Designing a nanobody against a Hyphomicrobiales cytoplasmic protein

The target is a cytoplasmic protein from Hyphomicrobiales.

Target sequence: MIQRTVLGLSVAMIWIVSAAAQQSAPSYQADPTVYKVIFEDQNFRVIASTWKKGTTDKPHSHSIPFVIYPLTDCTLRLHNPDGTTRENKSLAGTPFSGTTVSSHSAENISESDCQAILVERK

Starting nanobody (VHH), numbered sequentially along the chain: EVQLVESGGGLVQPGRSLTLSCAASGSTSSTILMGWYRQAPGKQRELVAAIIATITMYADSVKGRFTISRDNAKNSIYLQMNSLRPEDTALYYCARSKGLFTRGLYWGQGTQVTVSS

Predicted complex (target, then binder):
């Protein structure tokens, strides 16, 4: 009675599928009710933005450098894909650099409609 | 410094029209942002309309009824207000940016628009 144990080495090929980072469409494509391109040349894209009181825009990206020129005082709650939020308070006539993001949405938590001009540097 | 002088306010009945004017002192350029803001009693000041070069932008509440325009030769902007409603009653201010990358606005003294029967 001879027991032959053959230990086969199975090389399990582990397929590592790298998920490409997901990026939402640009703001003016993702939510054209909020973000409207009003001028564009080879250097700049100018976007008129309107957030009605109490509304949240659709998830969108900002993939190139831009400046925000607020036309109204505004408080936006920004929603990140991981569920975190931050608030951004802005004052009419006080421009600031925007933050590039692969995806977020903006909720107008102000007592009134918000409007701004976004100037993207291509 | 820049001075902004509004005119053209008044008392009007609903459905009527008014034209506001804002004359700016000093040099101005079509690339300077100018606009109209309004403040009703007990409310925060709100944007009505803005203009930079040929680009115009309006509050949704006035879109289709109000038109902003600029006359560079007269160093002035205008607000044509048609189909006026009682909720358009406010003190209307002219404003001018110091540039899109510079903090602050110049403000006029305001002109009163009252819409009532």
């Amino acid at each position: 009675m001879i027991q032959r144990t053959v230990l086969g080495l199975s090389v399990a090929m582990i397929w590592i599928v790298s998920a490409a980072a997901q990026q939402s469409a640009p703001s003016y494509q993702a939510d054209p009710t909020v973000y409207k391109v009003i001028f564009e040349d080879q250097n700049f894209r100018v976007i008129a933005s309107t957030w009605k009181k109490g509304t949240t825009d659709k998830p969108h990206s900002h993939s190139i450098p831009f400046v925000i020129y607020p036309l109204t005082d505004c408080t936006l709650r920004l929603h990140n894909p991981d569920g975190t939020t931050r608030e951004n308070k802005s004052l009419a006539g006080t421009p600031f650099s925007g933050t590039t993001v692969s995806s977020h949405s903006a909720e107008n938590i102000s007592e009134s409609d918000c409007q701004a001009i976004l100037v993207e540097r291509k | 410094e820049v001075q902004l002088v509004e005119s053209g306010g008044g008392l009007v009945q609903p459905g009527r029209s008014l034209t506001l004017s804002c004359a700016a002192s000093g040099s101005t350029s079509s690339t300077i942002l100018m606009g109209w803001y309004r403040q009703a009693p007990g409310k925060q000041r709100e944007l009505v309309a803005a203009i930079i070069a040929t680009i115009t932008m309006y509050a949704d509440s006035v879109k289709g009824r109000f038109t902003i325009s600029r006359d560079n030769a007269k160093n002035s902007i205008y607000l044509q207000m048609n189909s006026l409603r009682p909720e358009d009653t406010a003190l209307y201010y002219c404003a001018r940016s110091k540039g899109l990358f510079t903090r602050g606005l110049y403000w006029g003294q305001g002109t009163q628009v009252t819409v009532s029967s």

Every structure and outcome here comes from computer prediction, with no laboratory measurement behind it.

Is Met57→Tyr/Leu105→His likely to harm binding? In the starting binder, Met57 of CDR2 lies against the target's Ala48, Leu71, Gln115 and Ile117, while Leu105 of CDR3 rests on target Gly93. Yes, the pair is predicted to be very harmful. No reliable bound arrangement emerges. A rigid ring may not fit where flexible methionine does, or histidine may be too polar, but the two effects cannot be separated. The starting sequence remains the working design.

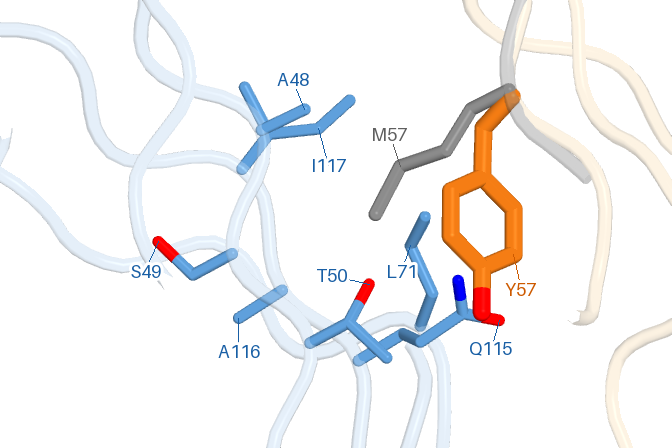
Met57→Tyr overlaid on the earlier pose, with the old side chain gray, the new one orange, and target residues including Ala48, Leu71, Gln115 and Ile117 blue. The close-ups each come from a single predicted structure, whose polar contacts are dashed; the text follows the consensus of the predictions, so the two can differ.

Can Phe101→Leu/Gly104→His be regarded as beneficial for engaging the target? In CDR3, Phe101 touches target Val67, and Gly104 forms a backbone-to-backbone hydrogen bond with target Gly93. No, the pair is predicted to be highly detrimental and is dropped. The binder's placement becomes uncertain. Leucine may cover the valine less well, and histidine may crowd a close approach between the backbones.

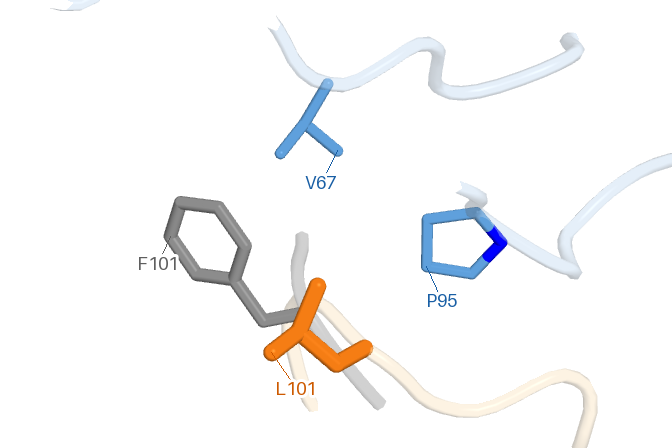
Phe101→Leu beside target Val67 and Pro95.

Does Leu105→Phe make this binder stickier? The leucine contacts Gly93 in a target loop. Yes, the binder is predicted to be stickier, and this becomes the working design. Phe105 keeps that contact and also reaches target Tyr69 and Ala92. Its broad, flat ring probably spans the space between the loop and the strand carrying Tyr69 better than leucine can.

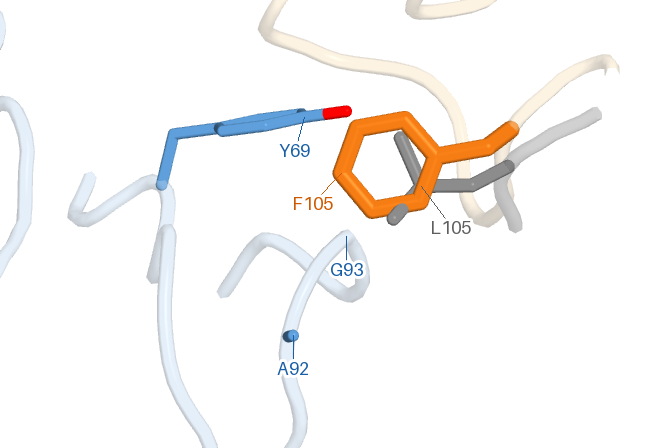
Leu105→Phe with target Tyr69, Ala92 and Gly93.

Should Leu100→Trp go into the affinity-maturation round? Leu100, in CDR3, leans on target Tyr69. No, it seems to undermine predicted binding severely. The complex is too uncertain to assign new contacts, but tryptophan's double ring may be too bulky for the space leucine occupies.

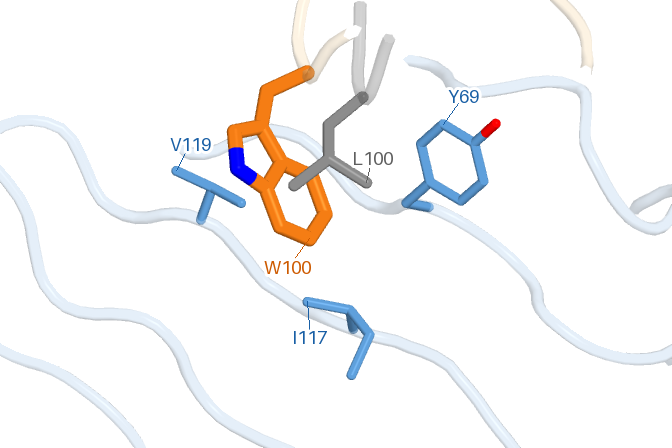
Leu100→Trp near target Tyr69, Ile117 and Val119.

Is Tyr58→Lys likely to be harmful to binding? Tyr58, in CDR2, makes a hydrogen bond through its backbone to target Gln115. No, it is predicted to be about neutral. Lys58 makes the same bond, which probably explains the tolerance, since a backbone interaction can survive a very different side chain. The working design keeps tyrosine.

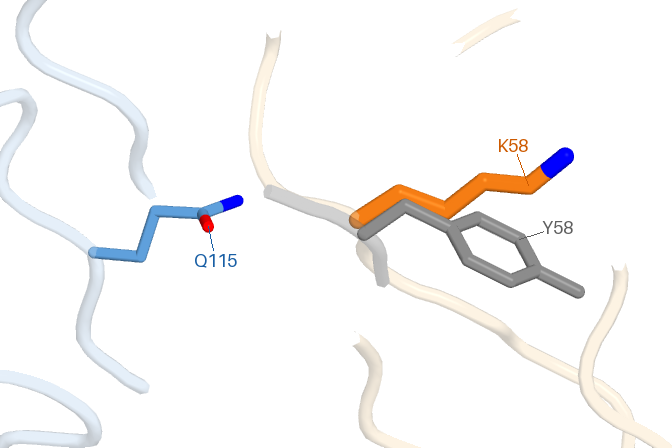
Tyr58→Lys next to target Gln115.

Can Phe105→Tyr be counted as a benefit to binding? The binder's phenylalanine sits against target Tyr69, Ala92 and Gly93. No, the computed effect is strongly detrimental, so Phe105 stays. Tyrosine touches the same residues, and the contacts therefore do not explain the loss. One possibility is that its hydroxyl gives up water without finding a hydrogen-bond partner.

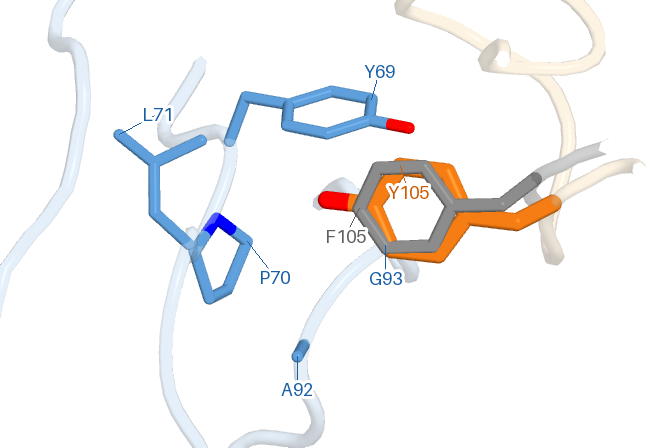
Phe105→Tyr among target Tyr69, Pro70, Leu71, Ala92 and Gly93.

Does Gly104→Asp make the binder stickier to its target? The glycine's backbone is hydrogen-bonded to that of target Gly93. No, this design is predicted to be far less sticky and is set aside. It has no dependable position on the target. Aspartate adds both bulk and charge where the chains meet closely, and either could be costly.

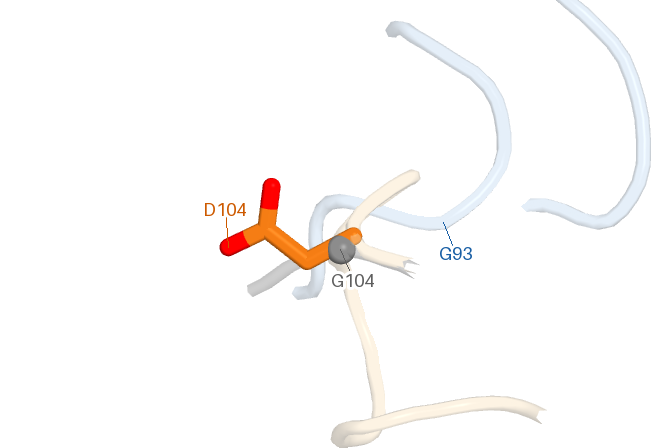
Gly104→Asp overlaid on the earlier pose, with target Gly93.

Should Ser97→Pro/Phe105→Leu be taken into affinity maturation? Ser97 of CDR3 touches target Tyr69, which Phe105 also contacts along with target Ala92 and Gly93. No, the pair appears to weaken modelled binding greatly, and the docking is unresolved. Returning to leucine presumably gives up the earlier gain. Yet the starting design held a defined pose with Leu105, so proline may add damage by constraining the backbone and removing its amide hydrogen.

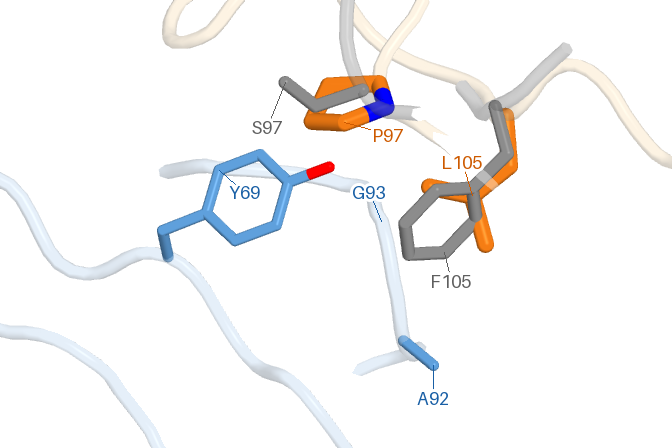
Ser97→Pro/Phe105→Leu with target Tyr69, Ala92 and Gly93.

Is Phe101→Arg/Phe105→Tyr likely to hurt binding? Phe101 covers target Val67, and Phe105 meets target Tyr69, Ala92 and Gly93. Yes, a large loss is predicted, and both phenylalanines are retained. No convincing complex forms. Tyr105 is already unfavorable alone, so arginine's share is unknown, although a charged group is a poor chemical match for valine.

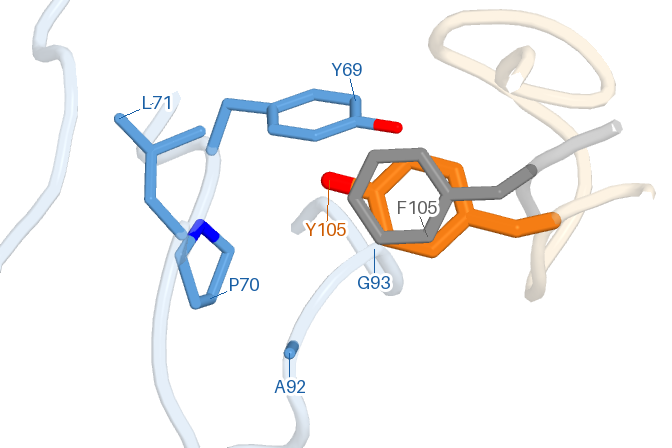
Phe105→Tyr, one substitution of the pair, near target Tyr69, Leu71, Ala92 and Gly93.

Can Ala50→Met be regarded as helpful for engaging the target? Ala50, in CDR2, only grazes target Leu71. No, it is predicted to be very detrimental, and alanine stays. Methionine's contacts cannot be placed with confidence. A light contact need not mean spare room, and the longer side chain may push against the target or neighboring binder residues.

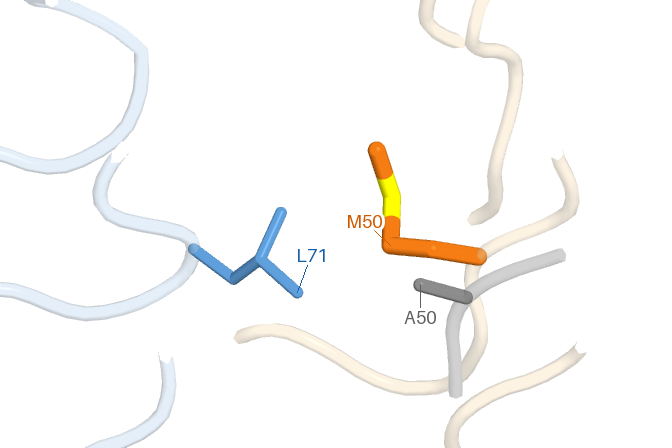
Ala50→Met beside target Leu71.

Does Leu100→Tyr/Phe105→Trp give a stickier binder? Both existing residues press on target Tyr69, with Phe105 extending to target Ala92 and Gly93. No, the design is expected to be much less sticky and is not kept. Its binding geometry is unclear. Enlarging two side chains around the same target tyrosine may overcrowd it, though either substitution could be responsible.

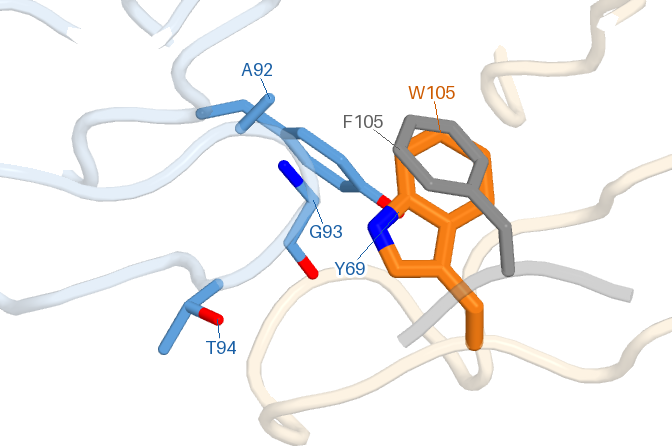
Phe105→Trp with target Tyr69, Ala92, Gly93 and Thr94.

Should Ala59→Gln/Gly104→Leu go forward for affinity maturation? Ala59 of CDR2 brushes target Gln115, and Gly104 bonds to the backbone of target Gly93. No, together they seem to undermine predicted binding badly, leaving no trustworthy pose. Given the aspartate result, crowding at position 104 is a plausible cause, but the effect of Gln59 is not isolated.

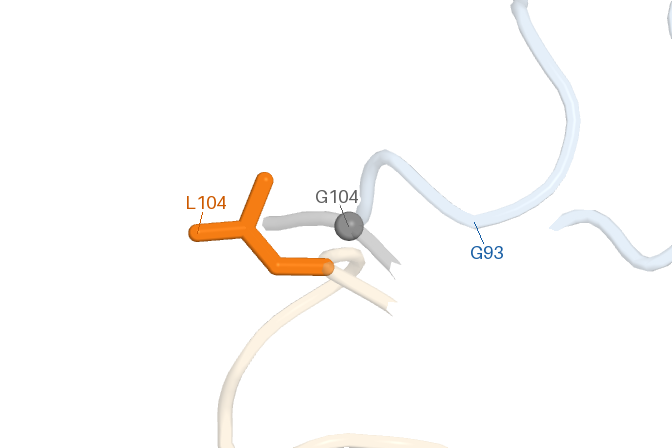
Gly104→Leu overlaid on the earlier pose, with target Gly93.

Is Gly104→Ser likely to harm binding? Here too the residue replaced is the glycine whose backbone pairs with target Gly93. Yes, it is predicted to be very harmful, and glycine is kept. The binder finds no well-defined placement. Because serine is small and uncharged, the result suggests that this position has no room for a side chain, or needs a backbone shape that only glycine adopts easily.

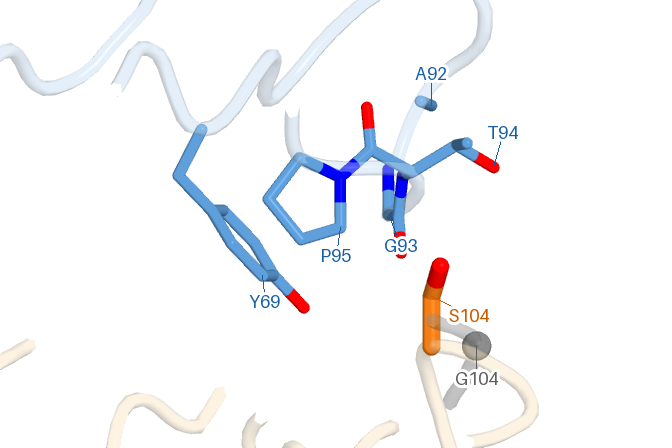
Gly104→Ser overlaid on the earlier pose, with target Tyr69 and Ala92 through Pro95.

Can Ile32→Tyr/Ile55→Phe be regarded as beneficial for engagement? Ile32 of CDR1 has no consistent contact with the target, while Ile55 of CDR2 rests on target Ile38. Yes, the predicted benefit is large, and both substitutions join Phe105 in the working design. Phe55 keeps target Ile38 and adds target Ala48, probably covering more of the nonpolar strand surface. Tyr32 makes no lasting contact, and binder Leu33 loses touch with target Tyr69. The contacts point to Phe55, but this design alone cannot assign the credit.

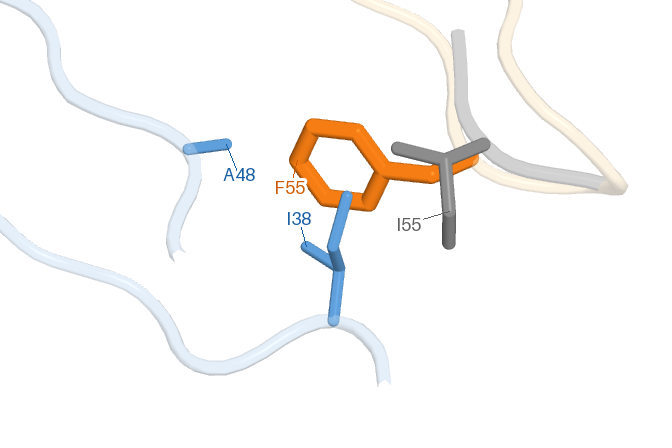
Ile55→Phe with target Ile38 and Ala48.

Does Phe55→Val/Gly99→Trp make the binder stickier? Phe55 lies across target Ile38 and Ala48, and Gly99 of CDR3 just reaches target Tyr69. No, it is computed to be far less sticky, and the pair is discarded. The model settles on no clear complex. Valine may be too short to replace the ring, and tryptophan may distort CDR3 or collide with the target.

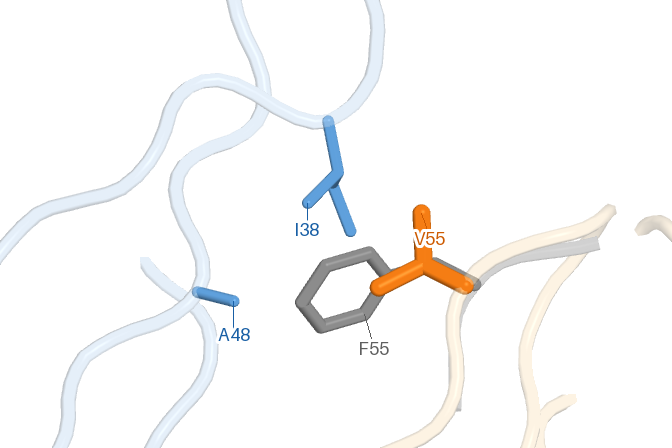
Phe55→Val with target Ile38 and Ala48.

Should Leu33→Phe/Ser97→Val enter the affinity-maturation round? Leu33 of CDR1 now contacts target Leu71, and Ser97 contacts target Tyr69. No, the pair seems to reduce predicted binding sharply. Both new residues keep those partners, but contacts shift elsewhere. Binder Ile52 meets target Ile38, binder Thr102 gains a backbone hydrogen bond to target Tyr69, and binder Leu100 comes away from that tyrosine. The added bulk may shift CDR3 at a cost that the new contacts do not repay.

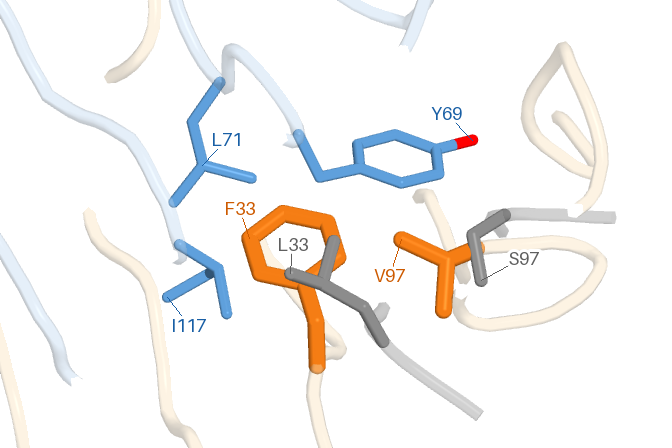
Leu33→Phe/Ser97→Val near target Tyr69, Leu71 and Ile117.

Is Phe55→Ile likely to be harmful to binding? This restores the original residue in place of the ring touching target Ile38 and Ala48, while leaving Tyr32 in the binder. Yes, it is predicted to be very harmful, so Phe55 stays. Isoleucine holds on to Ile38 but no longer reaches Ala48. This isolates position 55 and suggests that the ring's reach supplies much of the earlier paired gain, with any contribution from Tyr32 unproven.

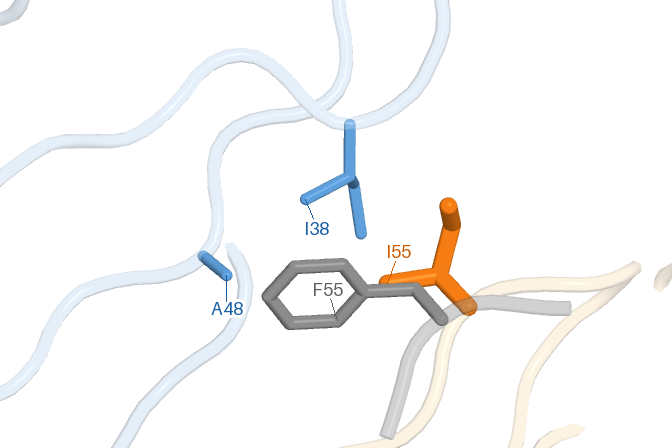
Phe55→Ile with target Ile38 and Ala48.

The best design overall carries Ile32→Tyr/Ile55→Phe/Leu105→Phe. It is predicted to bind far better than the starting nanobody, and its interface is modelled with confidence.

Final sequence: EVQLVESGGGLVQPGRSLTLSCAASGSTSSTYLMGWYRQAPGKQRELVAAIIATFTMYADSVKGRFTISRDNAKNSIYLQMNSLRPEDTALYYCARSKGLFTRGFYWGQGTQVTVSS

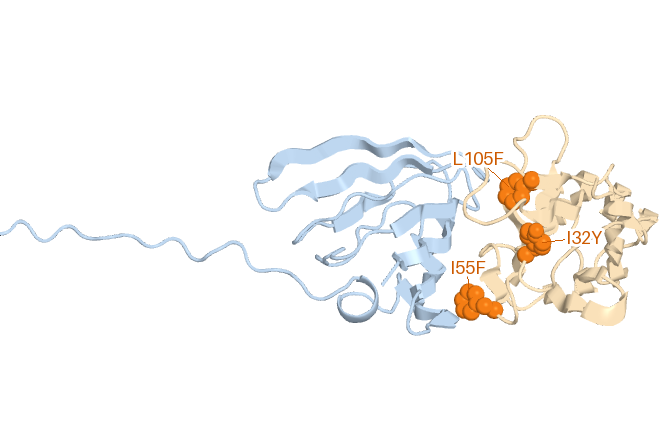
The whole final complex, with the target pale blue, the binder pale orange, and the substituted side chains Tyr32, Phe55 and Phe105 as orange spheres.

Against this target, the predictions favor closely fitted nonpolar side chains, above all phenylalanine at binder positions 55 and 105. Phe55 spans target Ile38 and Ala48, where isoleucine falls short. Phe105 links target Tyr69 with the loop at Ala92 and Gly93, and does better than either leucine or tyrosine. Next to it, the predictions favor glycine at 104, whose backbone bonds to target Gly93 and Tyr69 in the final model.

The rest of CDR3 supports this patch, with Ser97 and Leu100 on target Tyr69, Phe101 on target Val67, both Leu100 and Phe101 on target Val119, and Arg103 on target Thr94. Binder Leu33 and Met57 lie against target Leu71, whose backbone forms a hydrogen bond with framework Tyr37. Also in the framework, Leu47 touches target Thr72 and Gln115, and Asp60 forms a salt bridge with target Lys52 while sitting near the like charge of target Asp113. Arg103 and these framework residues are never varied, so their preferences are unknown.

Position 58, which bonds through its backbone, tolerates lysine in place of tyrosine. Elsewhere, the predictions favor avoiding a side chain at 104, even one as small as serine, a hydroxyl on the ring at 105, and bulky replacements such as methionine at 50 or tryptophan at 100. Extra size is favored where a plain ring can keep an existing contact and reach the neighboring target surface.